# A nanobody at the active-site face of thioredoxin

The surface covered by this nanobody centred on the exposed tryptophan and cysteine of thioredoxin's active site, and spread over the neighbouring loops and helix edges. The target was a thioredoxin from Bacillota. All structures and binding outcomes described here came from computation, and none from experiment.

Target sequence: MEQIKTKQEFDQLTNENKNVVIDFYASWCGPCKMLAPIFENVAATTQNVKFVKVNVDEATELASLFGIQSIPTMIYIKEKKLEKRELGFKTKEQILENIERIF

Starting nanobody: QVQLVESGGGSVQAGGSLRLSCAASGSTSRIQYYGWYRQAPGKQRELVAAILSDGSTNYADFVKGRFTISRDNAKNTVYLQMNSLKPEDTAVYYCKAAAPSLYTPNIMDAYWGQGTQVTVSS

In silico complex, binder last:
Amino acid sequence: MEQIKTKQEFDQLTNENKNVVIDFYASWCGPCKMLAPIFENVAATTQNVKFVKVNVDEATELASLFGIQSIPTMIYIKEKKLEKRELGFKTKEQILENIERIF
Amino acid sequence: QVQLVESGGGSVQAGGSLRLSCAASGSTSRIQYYGWYRQAPGKQRELVAAILSDGSTNYADFVKGRFTISRDNAKNTVYLQMNSLKPEDTAVYYCKAAAPSLYTPNIMDAYWGQGTQVTVSS
């Protein structure tokens, strides 16, 4: 699973991919650890969507840019526009529903 | 709700030491994470040191054994002992706590102090 840390990496990511989902997490976050395998499974089985992770402790610029104050948080971006912000743990079904509705 | 107040900052010569304190109040029994972060002028805020509820610690690479995070559970206070200070350690130092949300299931909330200035002269 690709991870990004900088605004430059984010800008490149959204230049190269129309549909992006970002998982903001930290290593100390229990609900984030529960979400991780689900996020990776959805990424492996979904076409035409780029999935990336951002560790908020290693990527403070990105966390600040997106106003992340709680984790986990998933950000859905379509054609460089923030379409949805989801707070907290989500099931595979909830993530797939968002993908269908947004992309 | 958790409130954090940092203290212990100040000015020191290179090679000197400072001890920062972060006093936590409010719903402190739920806190699972404390971290010290710093932000120098024109730079992004960065992790310095962290301590988990199980006592395990983590340090940024630039610390190189110079700083020690610790806590006193009886006082709800977290410390950062800073030794062998360098001019590049000059920054505002922030305390962060994280706890499970009271209102939203399966989410961790972060709380920040207002910061304390550390200035290291050469």

Residues are numbered sequentially along each chain, without an antibody numbering scheme. In the starting model, the binder's Y33 (CDR1), L52 (CDR2) and A98 (CDR3) gathered around the target's W28. CDR3 residues 106 to 110 ran along the target loops carrying Q69 to I71 and G88 to F89, while the binder's framework reached the target's D57, T60 and E61. Every edit below was made in the binder, and each design was built from and compared with the best design so far.

## Contacts along CDR3

The first edit, K96V, replaced a lysine at the base of CDR3 that formed a salt bridge with the target's D57. The design was predicted to bind more weakly, and it could not be placed reliably on the target. Valine is short and uncharged, so the lost charge pairing was the likely cause.

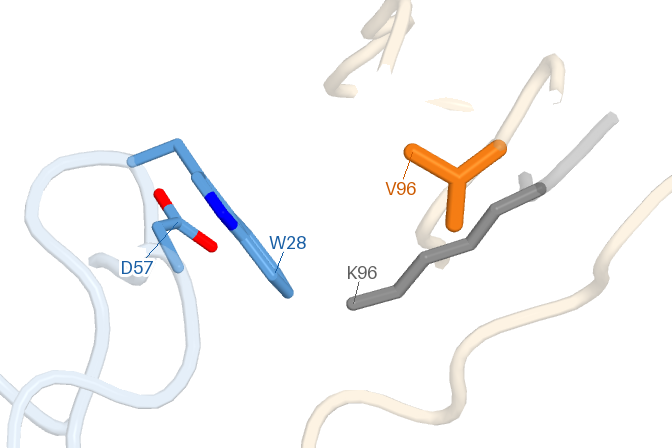
K96V is shown near the target's W28 and D57, with the old side chain in gray, the new one in orange and target residues in blue. Each close-up shows one of several predicted models, with close polar atoms joined by dashes; the text counts only contacts that most of the models share.

I107H changed a CDR3 isoleucine that lay against the target's S70, L87 and G88. The modelled interaction got stronger, and this became the best design so far. Histidine touched the same residues, so the contacts did not explain the gain, although they suggested that this spot could accept a polar ring.

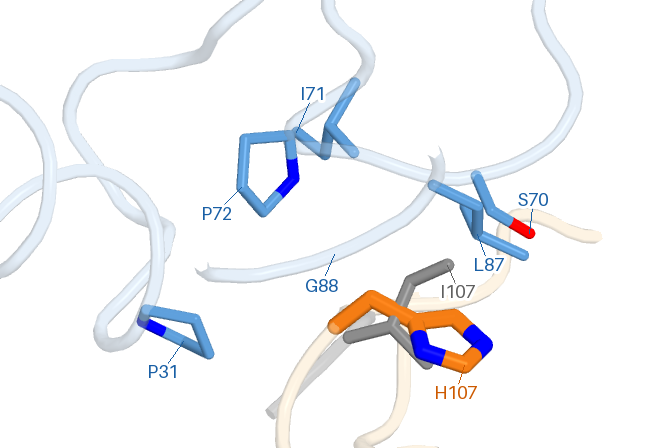
I107H is shown with the target's S70, L87, G88 and nearby residues.

The next design combined Y33H and D109F. The binder's Y33 had rested against the target's W28, and its D109 had made a hydrogen bond to the target's S70. The predicted effect was strongly negative, leaving no dependable model of the complex. A smaller ring beside W28 or a bulky replacement for a hydrogen-bonding group could each have been responsible.

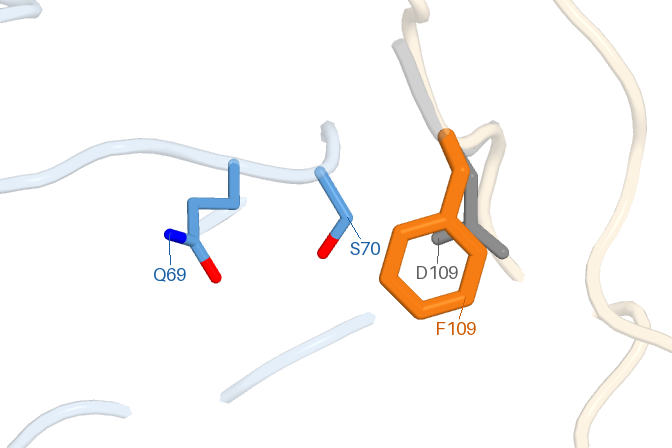
D109F is shown beside the target's Q69 and S70.

M108I altered a methionine that contacted the target's W28, C29 and P31 and made a backbone hydrogen bond with its I71. This design ranked lower. The binder shifted, so that I108 lay against W28, Q69, S70 and I71, and its backbone bonded to Q69 instead.

Elsewhere, the binder's Q32 and Y33 gained contact with W28 and D57 respectively, and its Y37 switched its hydrogen bond to the backbone of D57. The bonds from the binder's R45 to the target's T60 and from its N106 to the target's F89 were lost. Isoleucine branches close to the backbone, and probably could not follow the flexible methionine into the space by C29 and P31.

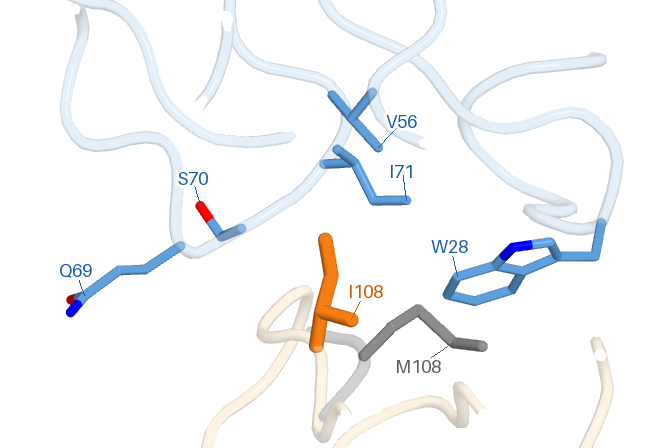
M108I is shown with the target's W28, V56 and Q69 to I71, with the old binder laid onto the new pose.

## Around the target's W28 and D57

Y33Q put glutamine in place of the CDR1 tyrosine that leaned on the target's W28. The design was predicted to bind much more weakly, and its position on the target was uncertain. Glutamine can make hydrogen bonds, but it lacks the broad ring that probably suited the flat face of tryptophan.

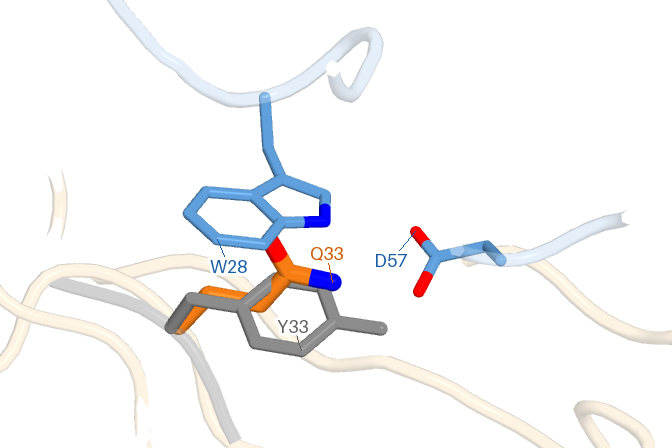
Y33Q is shown near the target's W28 and D57, with the variant laid onto the earlier design's pose.

Y33V exchanged the same W28-facing tyrosine for a small hydrophobic residue. It was computed to be highly unfavorable, with no trustworthy arrangement of the two proteins. Valine may have been too short to cover the tryptophan.

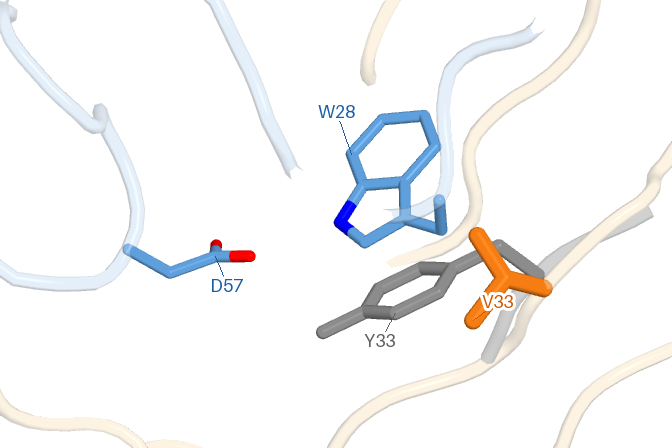
Y33V is shown by the target's W28 and D57, with the variant placed on the earlier design's pose.

With Y33L, the residue facing the target's W28 became a longer aliphatic one. The modelled interaction got far weaker, and again the binder had no well-defined placement. Hydrophobic character alone did not appear to stand in for tyrosine.

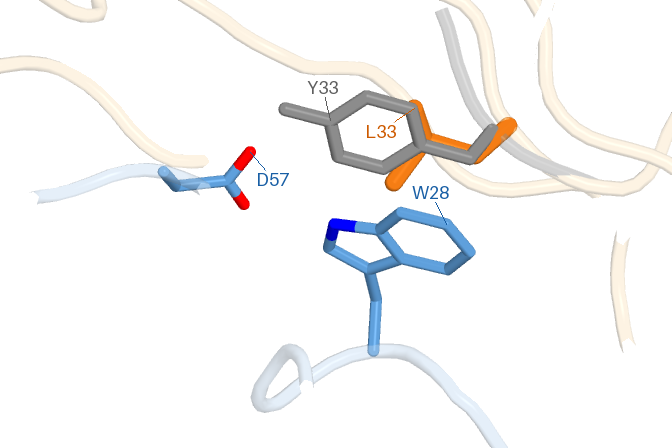
Y33L is shown with the target's W28 and D57.

Y33T and N106Y came together, changing the tyrosine beside the target's W28 and a CDR3 asparagine whose backbone bonded to the target's F89. The pair ranked far lower and gave no reliable complex. Losing the ring at position 33 could have been enough, so this said little about tyrosine at 106.

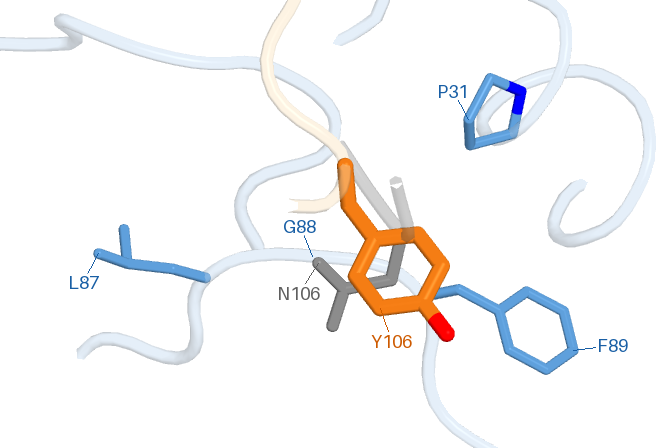
N106Y is shown near the target's P31, L87, G88 and F89.

Another design paired Y33K with K96R, replacing both the tyrosine against the target's W28 and the lysine paired with its D57. The predicted effect was sharply negative, and the binding geometry was left unresolved. Arginine kept the positive charge at 96, but with the tyrosine also gone, its own suitability could not be judged.

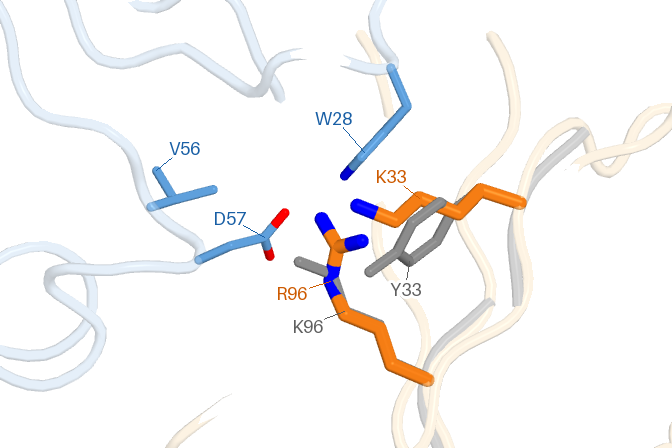
Y33K and K96R are shown with the target's W28, V56 and D57, with the variant laid onto the earlier design's pose.

K96L and D109S changed the binder's salt-bridge partner for the target's D57 and its hydrogen-bond partner for S70. Together they were predicted to weaken binding greatly, and no convincing docked structure emerged. Leucine, like valine, cannot pair with an aspartate, which fitted the K96V result, although D109S may also have contributed.

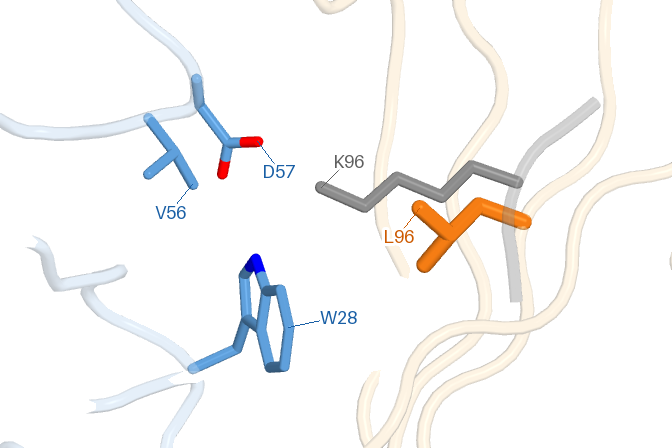
K96L is shown near the target's W28, V56 and D57.

## The CDR3 turn and the CDR1 contact

P105V replaced a CDR3 proline that only grazed the target's P31. The edit was computed to be very unfavorable, and the binder could not be located with confidence. So slight a contact hardly explained the result. Proline restricts the backbone, and it may have held the following residues in shape for the target.

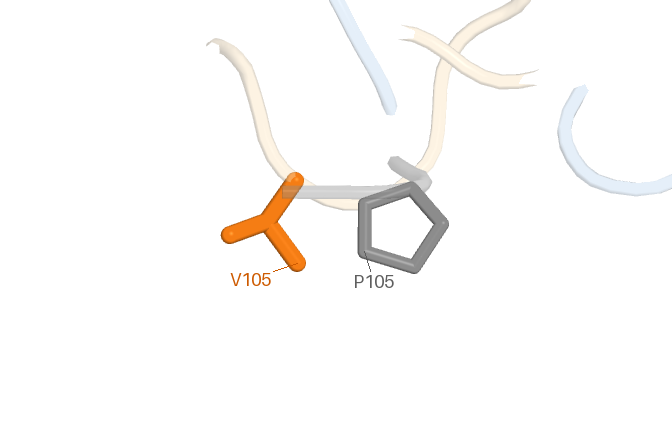
P105V is shown with no target residue close enough to be drawn.

Y33N put a short amide in place of the tyrosine resting on the target's W28. This design ranked much lower and lacked a credible bound arrangement. Like glutamine, asparagine offered polar groups where a wide ring surface seemed to be needed.

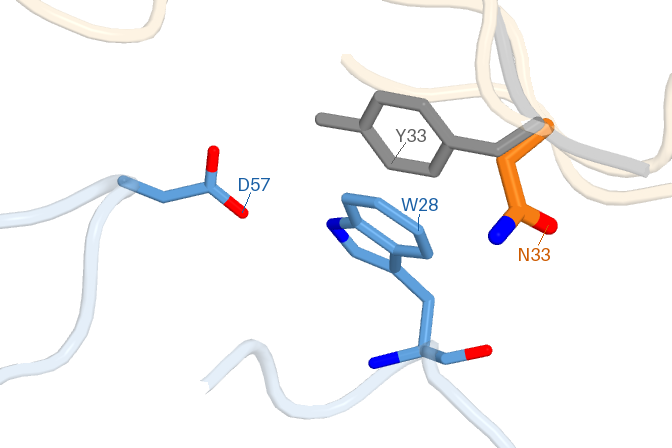
Y33N is shown by the target's W28 and D57, with the variant laid onto the earlier design's pose.

N106G removed the side chain from the residue that made a backbone hydrogen bond with the target's F89. The modelled interaction became much weaker, with no settled placement. Glycine can still form such a bond in principle, so its extra flexibility may have loosened the turn that positioned the backbone.

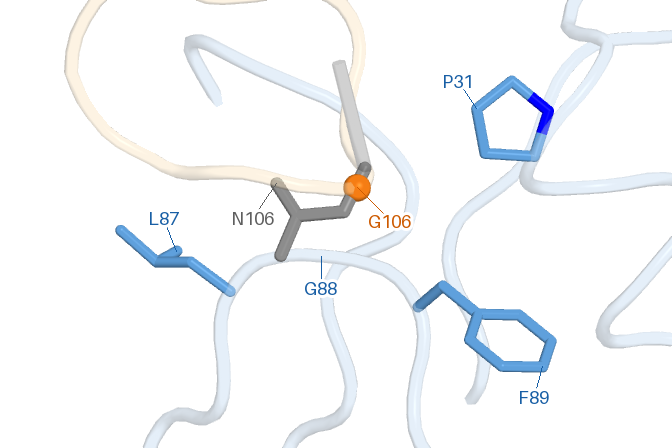
N106G is shown with the target's P31, L87, G88 and F89.

Y33M offered the target's W28 a long, flexible side chain in place of the tyrosine. The design was predicted to bind far more weakly, and its docking was again uncertain. Methionine often lies well against aromatic rings, so the result pointed to a need for tyrosine's rigid shape or perhaps its hydroxyl.

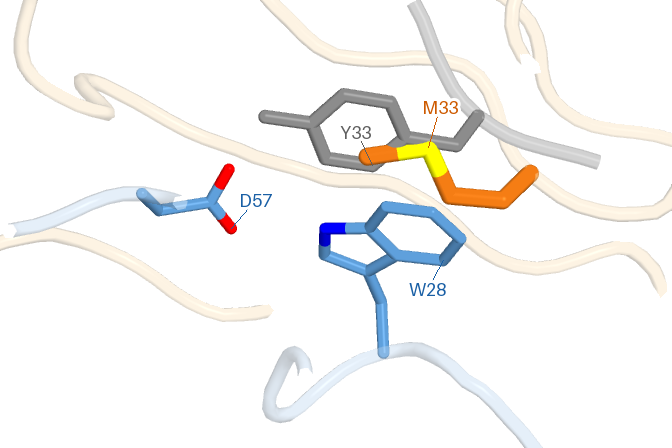
Y33M is shown near the target's W28 and D57.

## The target's Q69 to I71 loop and its neighbours

A110D changed a CDR3 alanine whose backbone made a hydrogen bond with that of the target's Q69. The predicted effect was strongly negative, and no reliable complex was obtained. The aspartate would probably have brought a charge close to the target's nonpolar W28 and I71, where shedding water is costly.

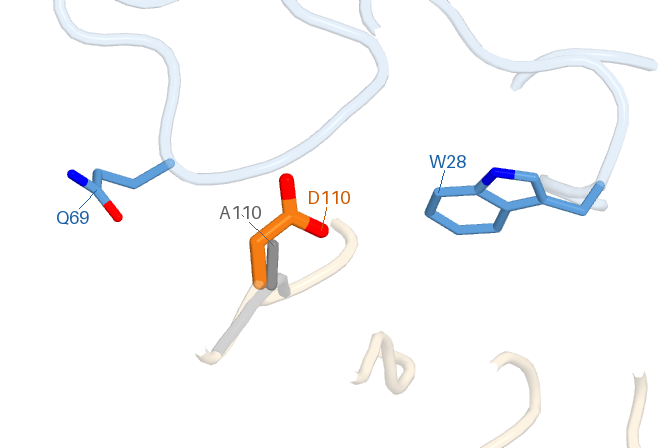
A110D is shown with the target's W28 and Q69, with the variant laid onto the earlier design's pose.

A110L changed the same alanine, with its backbone link to the target's Q69, to leucine. This design was predicted to bind much more tightly and became the best design so far, now carrying I107H and A110L. Leucine kept the backbone bond and added contact with the target's Q69 and I71. It probably filled a hydrophobic space that alanine had left open, which would also account for the result with aspartate. A residue that contacts the target only through its backbone can still have room for a useful side chain.

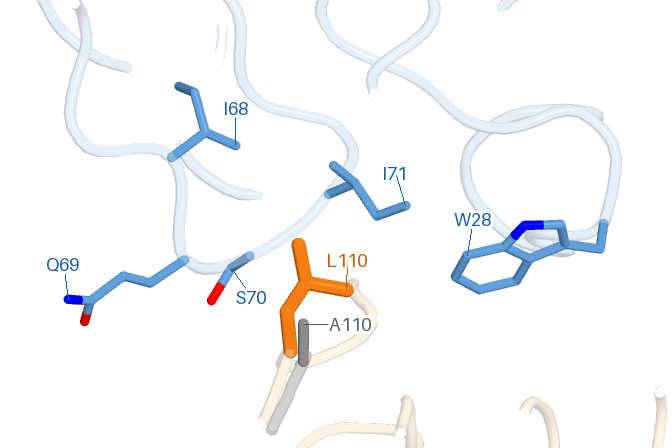
A110L is shown with the target's W28 and I68 to I71.

Y33Q was then made with L110 present, once more replacing the tyrosine against the target's W28. The modelled interaction got much weaker. This time the complex was defined, with Q33 touching W28, while the binder's Y37 and M108 gained contact with the target's T60 and I71 respectively. L110 may have helped hold the binder in place, but glutamine's contact was apparently a poor substitute for the ring.

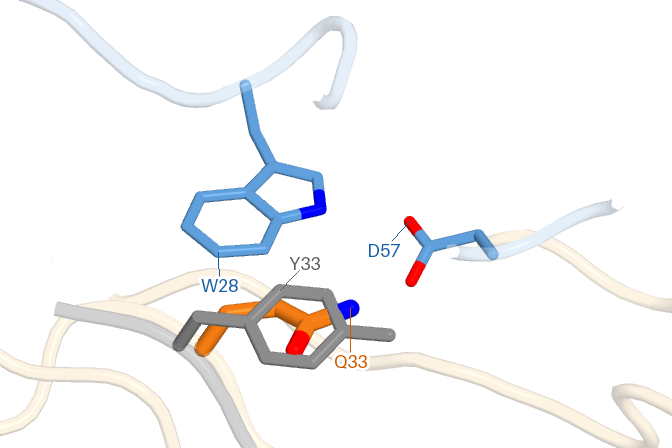
Y33Q is shown beside the target's W28 and D57.

N58T and H107I were made together. The binder's N58, in CDR2, had no consistent contact with the target, and its H107 lay against the target's S70 and G88. The pair was computed to be favorable, and both edits were kept. T58 also stayed clear of the target, the restored I107 touched L87 and G88, and the binder's D109 lost its hydrogen bond to S70.

These contacts did not explain the gain, and neither edit could be credited alone. Histidine had earlier ranked above isoleucine, so either the preference at 107 depended on the rest of the binder or N58T helped indirectly.

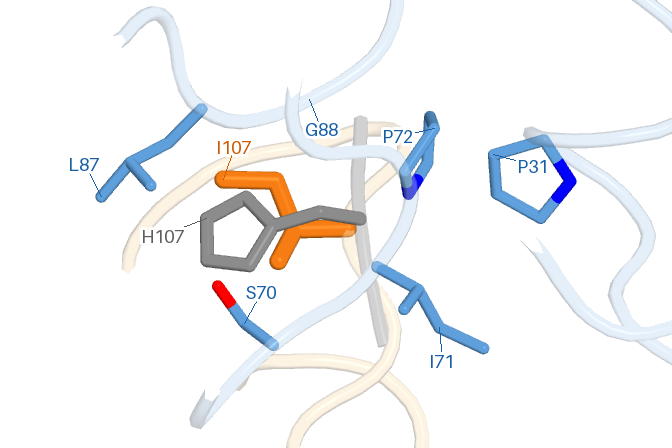
H107I is shown with the target's S70, L87, G88 and nearby residues.

## The whole interface

That last design was the best overall. It ranked far higher than the starting nanobody, and its interface was predicted with confidence. Because position 107 had returned to isoleucine, it differed from the start only by N58T and A110L.

Final nanobody: QVQLVESGGGSVQAGGSLRLSCAASGSTSRIQYYGWYRQAPGKQRELVAAILSDGSTTYADFVKGRFTISRDNAKNTVYLQMNSLKPEDTAVYYCKAAAPSLYTPNIMDLYWGQGTQVTVSS

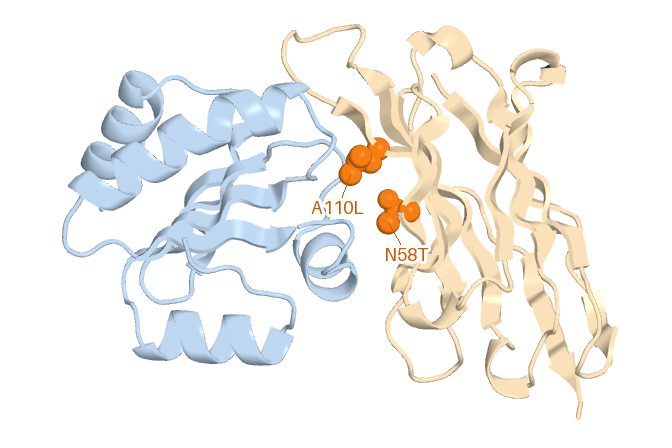
The final complex is shown with the target in pale blue, the binder in pale orange and the side chains that differ from the start as orange spheres.

The predictions favored a binder that surrounded the target's W28, with tyrosine at 33 supported by L52, A98 and L110. Leucine at 110 gave the clearest gain from a single edit, covering the target's Q69 and I71 while keeping its backbone bond. They also favored lysine at 96 to pair with the target's D57, and a flexible methionine at 108 to reach C29 and P31 while bonding to the backbone of I71. P105 and N106 were best left in place, probably to shape the turn that met the target's F89.

Position 107 accepted either isoleucine or histidine, and the hydrogen bond from D109 was absent in the best design. The framework contacts from Y37, Q44 and R45 to the target's D57, T60 and E61 were present at both the start and the end, but those residues were never edited. The changes to avoid, according to the predictions, were a non-aromatic residue at 33, an uncharged aliphatic one at 96, valine at 105, glycine at 106, isoleucine at 108 and a negative charge at 110.